A phenylalanine sits where the helix of the bacterial flagellar protein FlbD gives way to its C-terminal tail, with arginines and aliphatic side chains on one side of it and a proline-containing loop on the other. FlbD is the target here, and the binder is a 94-residue minibinder that lays two helices across this surface. Every complex described is a model and every binding outcome a prediction drawn from it, with nothing measured.

Target sequence: MITVTRLNNSALVINPDLIISIEETPDTIITLSNGEKITVQEEVKEVIRRVIDFRRCIFNPSLPIE

Starting binder: SAALYRRLRRYKRQRDHYTRRALRLFAIIADIFDELEELLAGPDGGRQAARRLALIRLLAGKEDEADRVRAKNARWARKIRRTKRQIERVEANQ

Folding the sequences together gives this model.
Amino acid sequence: MITVTRLNNSALVINPDLIISIEETPDTIITLSNGEKITVQEEVKEVIRRVIDFRRCIFNPSLPIE
Amino acid sequence: SAALYRRLRRYKRQRDHYTRRALRLFAIIADIFDELEELLAGPDGGRQAARRLALIRLLAGKEDEADRVRAKNARWARKIRRTKRQIERVEANQ
Repeated sequence: MITVTRLNNSALVINPDLIISIEETPDTIITLSNGEKITVQEEVKEVIRRVIDFRRCIFNPSLPIE
Repeated sequence: SAALYRRLRRYKRQRDHYTRRALRLFAIIADIFDELEELLAGPDGGRQAARRLALIRLLAGKEDEADRVRAKNARWARKIRRTKRQIERVEANQ
């Protein structure tokens, strides 16, 4: 899960697996798999960084392989 | 019993197959993370944004596949342990 900020300063938690596209026009608009579009304060680069950090955090290559 | 030892060898081959697949997937995942870090350090243009999202989708797919492969590896490992216990019981009764 990643946290983003709506234009009204309210926090929103998004499952990054549901993100279809991220556009800048000039606001950052996140399109979700259900067609919903969310305008957020974070720049595209920052949203991408949070998604990368999330994917790194949940992937654990130290789990045993038998 | 010869049948139990043949079964054990078959299960070990299956477990090893999934071990090798998991290791290959981990290497691919590491390479994708390296490319994403390079892209984050570079310019933030429109075509770069599309490339980054495509890599994130590929990464998510490879991580999901790695999770499934680890689950299969674990299932074969459990079968190996059960078969070893069966062999021990049979040989203890001889």

Target residues are always labeled as the target's or FlbD's, and all others belong to the binder. Each variant is built on the incumbent, the best design so far, and compared with it.

The first variant is E37D/E63D. On helix 1, E37 forms a salt bridge with target R56, while E63 on helix 2 pairs with target R55 and lies against FlbD's F59. The calculation strongly disfavors the variant and gives no reliable placement for it. Aspartate keeps the charge but is a methylene shorter, so a plausible reading is that one or both carboxylates fall short of their arginines.

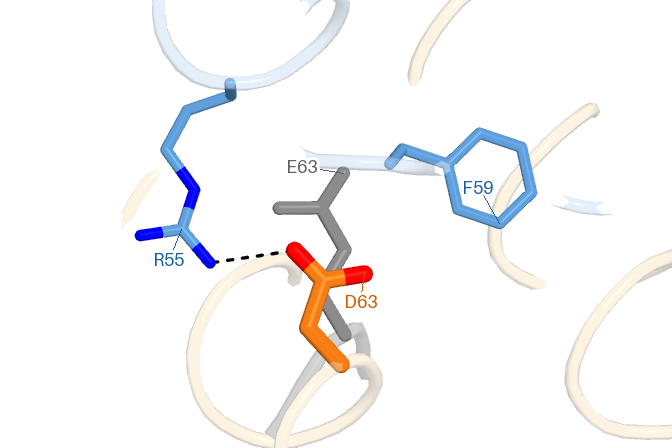
E63D beside target R55 and F59, with the old side chain in gray, the new one in orange and the target's residues in blue. Each close-up shows one of several predicted models, with close polar atoms joined by dashes; some don't hold up in repeat predictions, and the text doesn't count them.

In A27R/F33Y/R70A, the original A27 has no steady partner, F33 rests on the target's I52, R55 and R56, and R70 touches target L63. The predicted loss is large, and the complex is too uncertain to read. A tyrosine hydroxyl may be hard to accommodate against the target helix, though its effect cannot be separated from the other mutations.

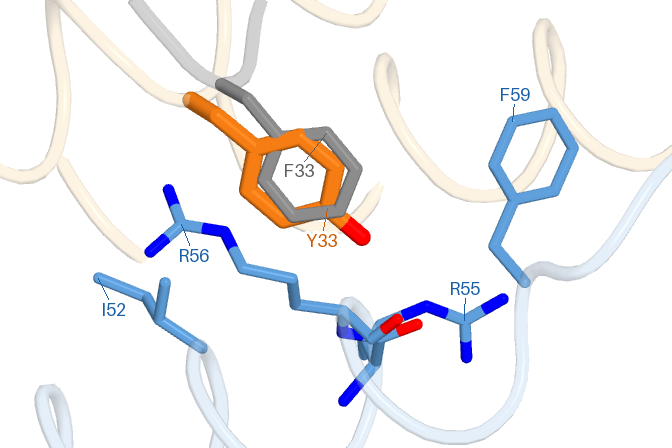
F33Y with target I52, R55, R56 and F59.

F33Q/L40W changes the same phenylalanine along with L40, which lies against FlbD's K45, R49 and I52 and hydrogen-bonds to that lysine through its own backbone. This variant ranks far worse, with no dependable binding geometry. Glutamine gives up a broad nonpolar face and tryptophan demands extra room, and either could spoil the fit between the helices.

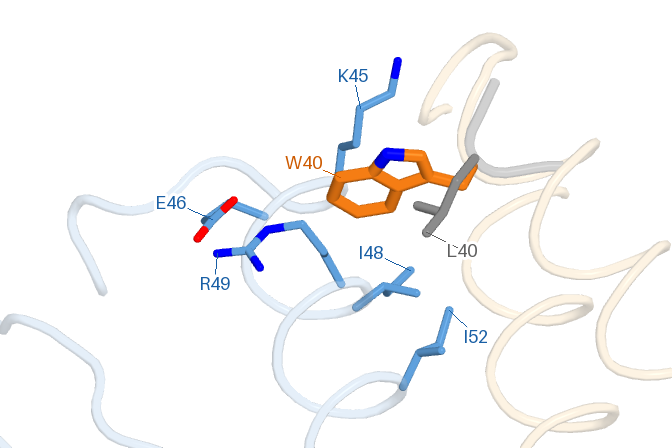
L40W among target K45, E46, I48, R49 and I52.

Next comes L36W/A74H. L36 contacts target I52, whereas A74 only grazes E66, the target's last residue. By the model, the result is much less likely to bind, and its position on FlbD is unresolved. L36 lies between F33 and L40 on the same helical face, so crowding by the indole is a reasonable suspicion, although the histidine may contribute.

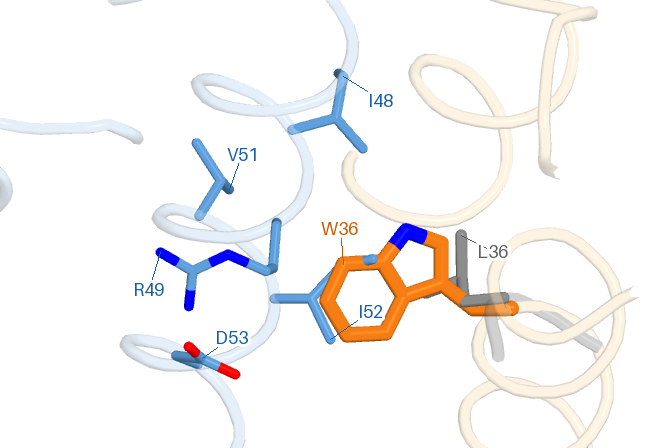
L36W, superimposed on the incumbent's pose, with target I48, R49, V51, I52 and D53.

E63L/N73E replaces the acidic partner of target R55 and also N73, which touches target E66 and hydrogen-bonds to its backbone. A much weaker binder is expected. No new contacts can be trusted, but the chemistry suggests that leucine leaves the arginine without a polar partner, while the added glutamate may be repelled by the target's acidic end.

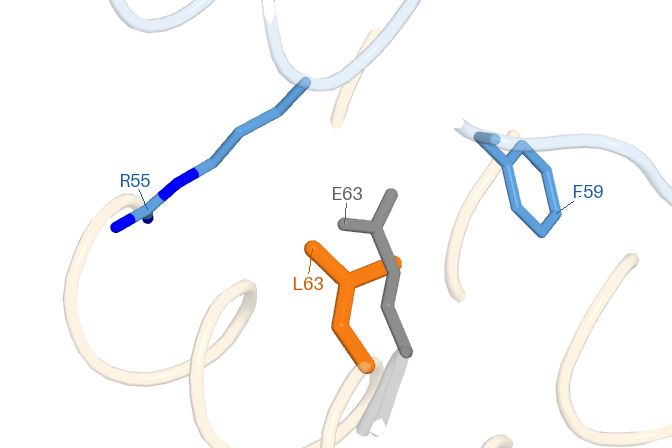
E63L next to target R55 and F59.

I56V/R57M alters neighbors on helix 2. I56 sits against the target's I48 and V51, and R57 lies on target I20 and donates a hydrogen bond to its backbone. The pair ranks worse and cannot be placed with confidence. Valine trims a hydrophobic contact and methionine cannot make arginine's hydrogen bond, so either may account for the drop.

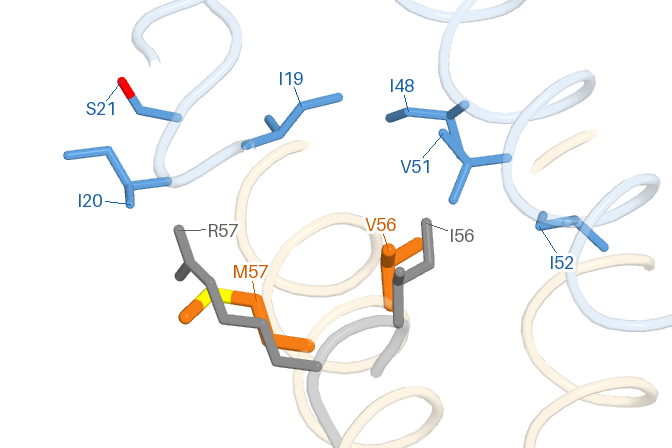
I56V and R57M with target I19, I20, S21, I48, V51 and I52.

L53M/E63D combines a change at L53, which touches S21 on the target's strand, with another shortening of the glutamate facing target R55. It is a predicted loss, again without a well-defined complex. Both variants containing D63 fare poorly, which fits a need for reach there, but neither tests it alone.

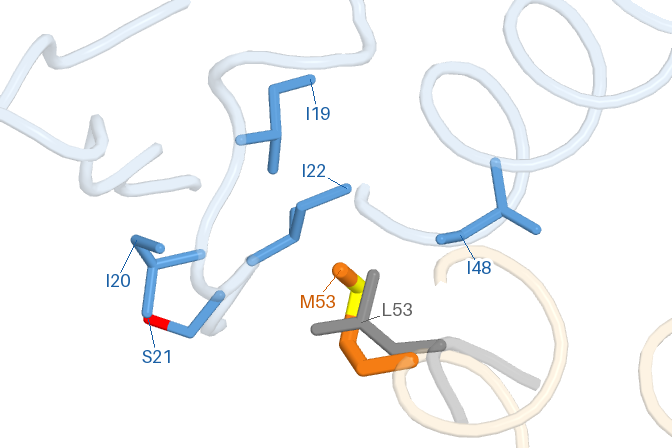
L53M near target I19, I20, S21, I22 and I48.

In R15H/R57M, two arginines are exchanged: R15, which leans on target E66, and R57, the backbone partner of target I20. The calculation disfavors this combination and leaves its arrangement uncertain. The cost could come from removing positive charge near the acidic tail, from losing the hydrogen bond to the strand, or from both.

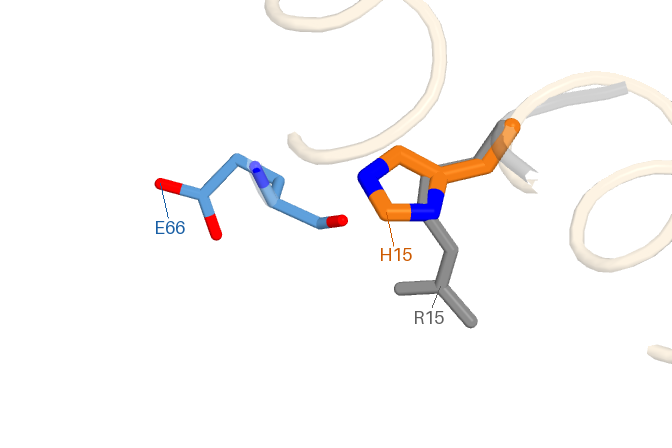
R15H, superimposed on the incumbent's pose, with target E66.

H17R/R70I/N73Q involves H17, which has no lasting target contact, and R70 and N73, which meet FlbD's L63 and E66 respectively. The ranking is essentially unchanged, so the starting design remains the incumbent. I70 now touches target P61, and Q73 lies along target L63 and P64, hydrogen-bonding to the proline's backbone. F26 picks up target P61 and A66 reaches target F59, while R15 and T19 let go of the end of the tail. The tail appears able to trade one set of contacts for another of similar worth.

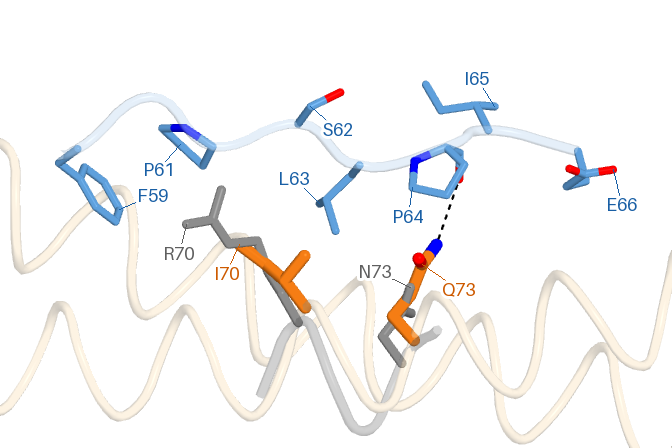
R70I and N73Q with target F59 and the stretch from P61 to E66.

F26I/E37V replaces the ring that meets the target's F59 and I65, together with the glutamate paired with target R56. The model makes this variant far less likely to bind and offers no credible pose. Aromatic packing and a salt bridge are both at stake, and two β-branched residues may also make helix 1 less stable.

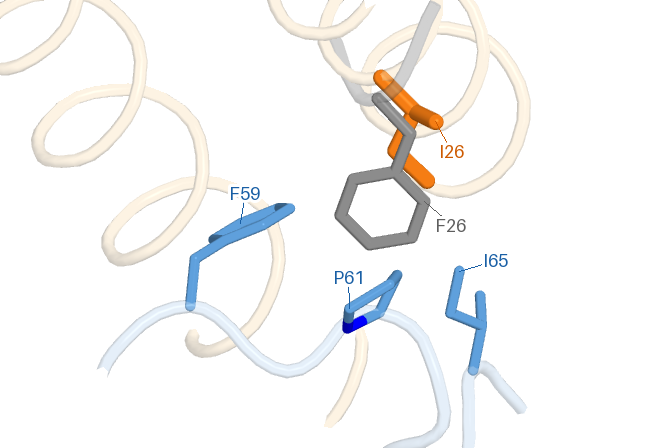
F26I, superimposed on the incumbent's pose, with target F59, P61 and I65.

R15N/F26V/E37D revisits those two positions and adds R15, the neighbor of target E66. It is expected to be a weaker binder, and its contacts cannot be assigned. Every replacement is smaller than the original, so lost reach along helix 1 is a likely explanation.

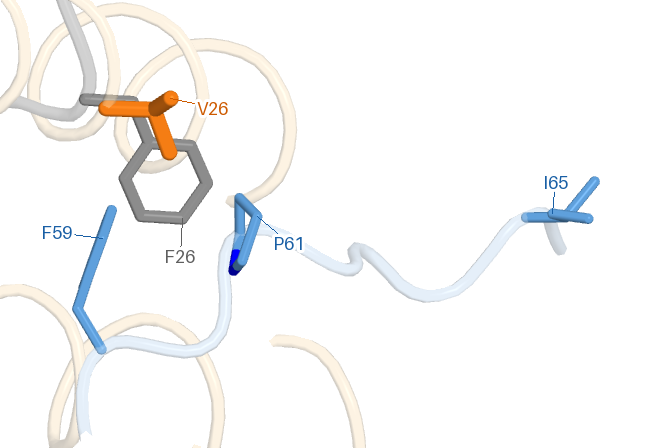
F26V with target F59, P61 and I65.

In R52W/E63Q, the outgoing R52 touches target I48, and E63 is the salt-bridge partner of target R55. The predicted gain is large, and this variant becomes the incumbent. W52 spreads over FlbD's V44, K45 and I48. Q63 stays against target R55 and F59, and hydrogen-bonds to both the side chain and the backbone of that arginine. Along the tail, R15 forms a salt bridge with target E66, and A22 and L23 meet target L63, while T19 and F26 leave target I65 and T19 loses its hydrogen bond.

Glutamine has glutamate's length but can donate hydrogen bonds as well as accept them, which may suit the end of the target helix. The indole, meanwhile, covers more nonpolar surface. Since the mutations arrive together, neither can claim the gain alone.

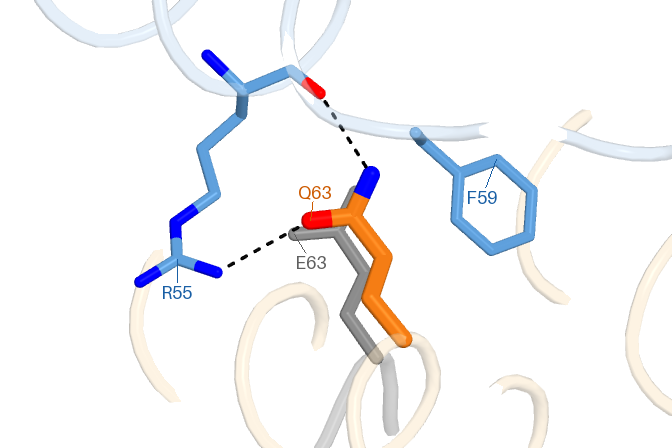
E63Q beside target R55 and F59.

On this background, E37I/W52Y/R57K changes the new tryptophan, the glutamate that now bridges to target R49 and R56, and the arginine bonded to the backbone of target I19 and I20. It ranks far below the incumbent. I37 only brushes target R56, Y52 keeps just target I48, and K57 finds no steady partner. R15 also loses its salt bridge. The missing polar links probably matter, and lysine's failure to replace arginine suggests that the strand contact needs the reach or geometry of the guanidinium group.

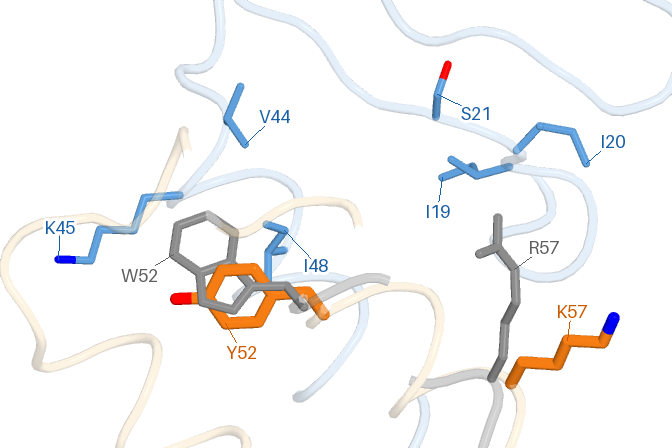
W52Y and R57K with target I19, I20, S21, V44, K45 and I48.

L23F/I56H/L59V acts on three aliphatic residues: L23 at target L63, I56 at target I48 and V51, and L59 at target R55. The calculation disfavors it heavily. F23 keeps its partner, but V59 loses steady contact, and H56 lies against FlbD's P16, V51 and R55, hydrogen-bonding to the arginine. F33 slips off target I52, and W52 exchanges target V44 and K45 for target I22. A polar ring in the hydrophobic seam, together with a shorter neighbor, may shift the packing more than a new hydrogen bond can repay.

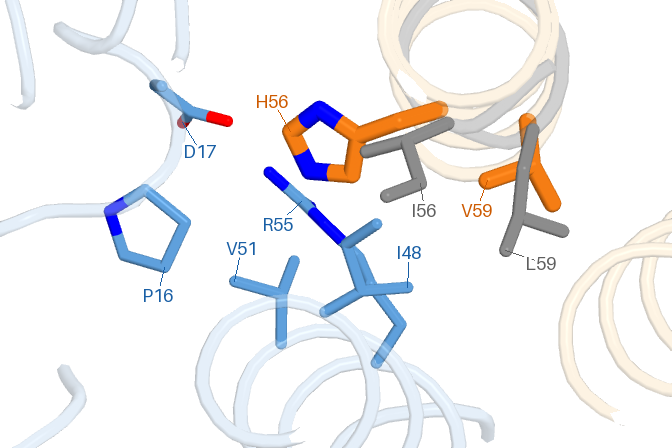
I56H and L59V with target P16, D17, I48, V51 and R55.

With L59Y/A66S/K84L, the contacts in question are L59 on target R55, A66 on target F59, and a salt bridge from K84 to target E66. A large loss is predicted. Y59 still lies against the arginine, but S66 and L84 make no steady contact, and R15, A22 and L23 lose their earlier holds on the tail. Some new packing appears, including on target I65. It seems insufficient to offset a hydroxyl beside the target's phenylalanine and less charge pairing at its terminus, though tyrosine's bulk could also be a burden.

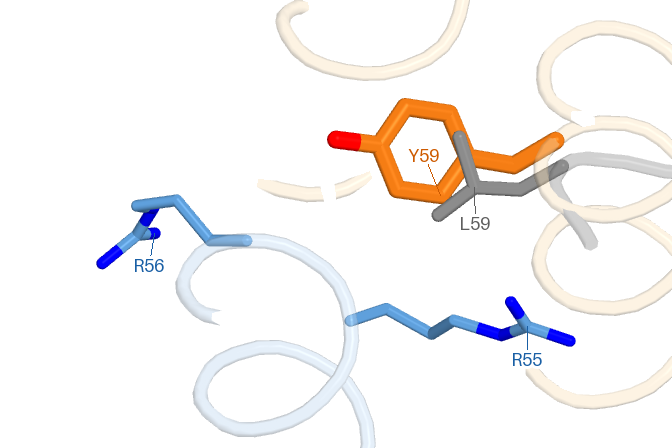
L59Y with target R55 and R56.

L23Q/E37R puts a polar residue where leucine touches target L63, and reverses the charge facing target R49 and R56. This variant is less likely to bind, by the model. Neither new side chain engages the target consistently, and R15 loses its salt bridge. Repulsion between arginines is a natural inference, with the lost leucine contact possibly adding to it.

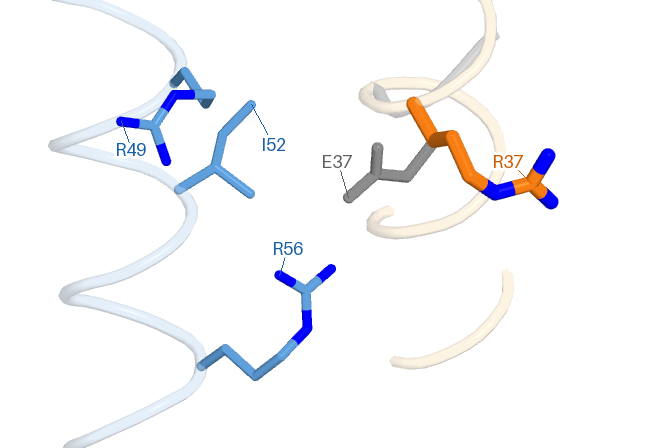
E37R with target R49, I52 and R56.

K12R/W52L/A77V starts from two glancing contacts, K12 with target E66 and A77 with target P64, and from the tryptophan covering target V44, K45 and I48. The calculation favors it, and it takes over as incumbent, carrying Q63 along. R12 forms a salt bridge with target E66, and V77 fits against target P64 and E66. R70 and N73 gain contact with target L63, and R81 hydrogen-bonds to the backbone of target I65. L52 touches only target I48, which I56 no longer reaches. A fuller grip on the tail plausibly outweighs the smaller footprint at position 52, where an aromatic ring appears dispensable.

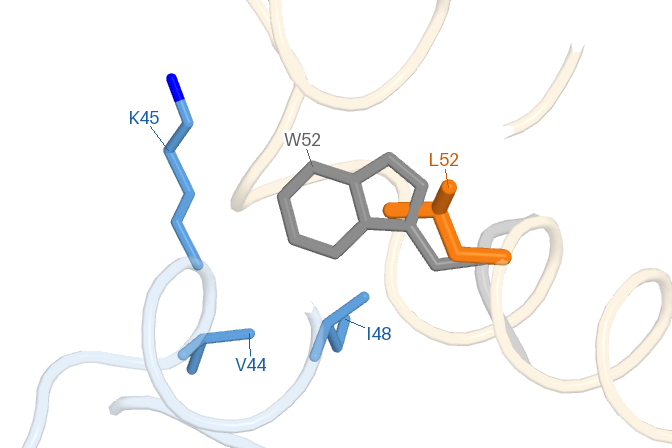
W52L with target V44, K45 and I48.

G42A/D67N changes G42, in the loop between the binder's helices, and D67 on helix 2, which skim target K45 and F59 respectively. No appreciable gain or loss is predicted, and the mutations are not kept. The A42 backbone hydrogen-bonds to target K45, N67 settles on target F59, and L53 and I56 reach target I48, while V77 loses target E66. The contacts do not explain why these additions bring no benefit.

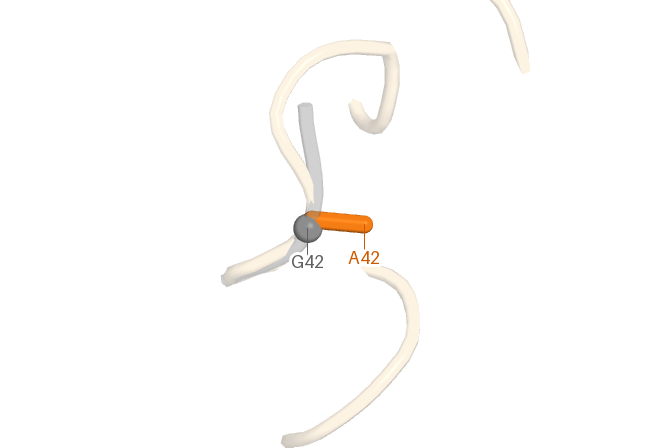
G42A, with no target residue near enough to be drawn.

L36V/L40H replaces the leucine on target I52 and the one lying across target K45, I48 and R49. It ranks about level with the incumbent, which stays. V36 retains its partner, and H40 covers the old leucine's patch plus target I52, with a hydrogen bond to the backbone of target K45. F33 trades target I52 for target F59, and A66 and V77 give up some packing. These positions seem to tolerate moderately sized replacements, in contrast to the earlier variants that carried tryptophan there.

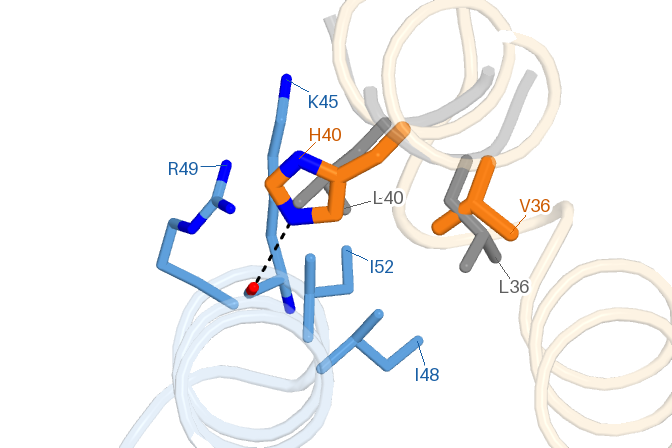
L40H and L36V with target K45, I48, R49 and I52.

The best design overall is the starting binder with K12R/R52L/E63Q/A77V. It ranks far better than the start, and its interface is modeled with confidence.

Final binder: SAALYRRLRRYRRQRDHYTRRALRLFAIIADIFDELEELLAGPDGGRQAARLLALIRLLAGKQDEADRVRAKNARWVRKIRRTKRQIERVEANQ

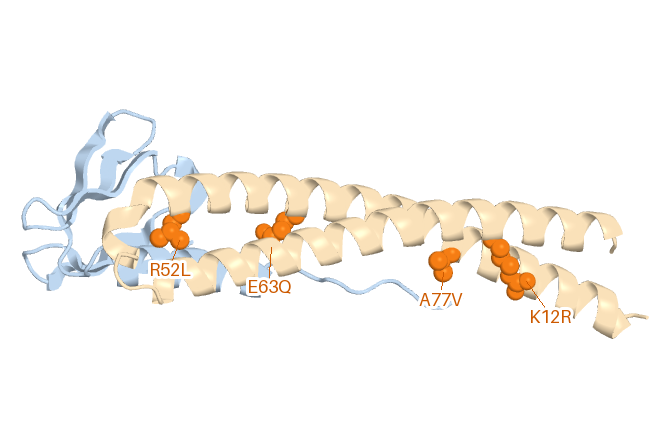
The whole final complex, with the target in pale blue, the binder in pale orange and the side chains that differ from the start as orange spheres.

Against FlbD, the predictions favor a hydrophobic seam along the target helix, built from F33, L36 and L40 on helix 1 and L52, I56 and L59 on helix 2, with L53 against the adjacent strand. Around target F59 they favor nonpolar cover from F26, I29 and a small A66. Positions 36, 40 and 52 allow some variation. The preferred polar residues have enough length to reach their partners: glutamate at 37 for target R56, and glutamine at 63 for the side chain and backbone of target R55. Arginine is also preferred at 57, although its hydrogen bond to the strand is not a steady feature of the final model. Along the tail, the models favor packing on target L63 and P64, with valine at 77 on the proline, and positive charge around target E66 from R12, R15 and K84.

Because every variant carries several mutations, the things to avoid are inferences from combinations. The predictions go against aspartate or aliphatic residues at 37 and 63, positive charge at 37, tryptophan at 36 or 40, and the replacements tried for either phenylalanine. They also go against polar residues at 56 and 66, and against removing the basic side chains that pair with the target's acidic end.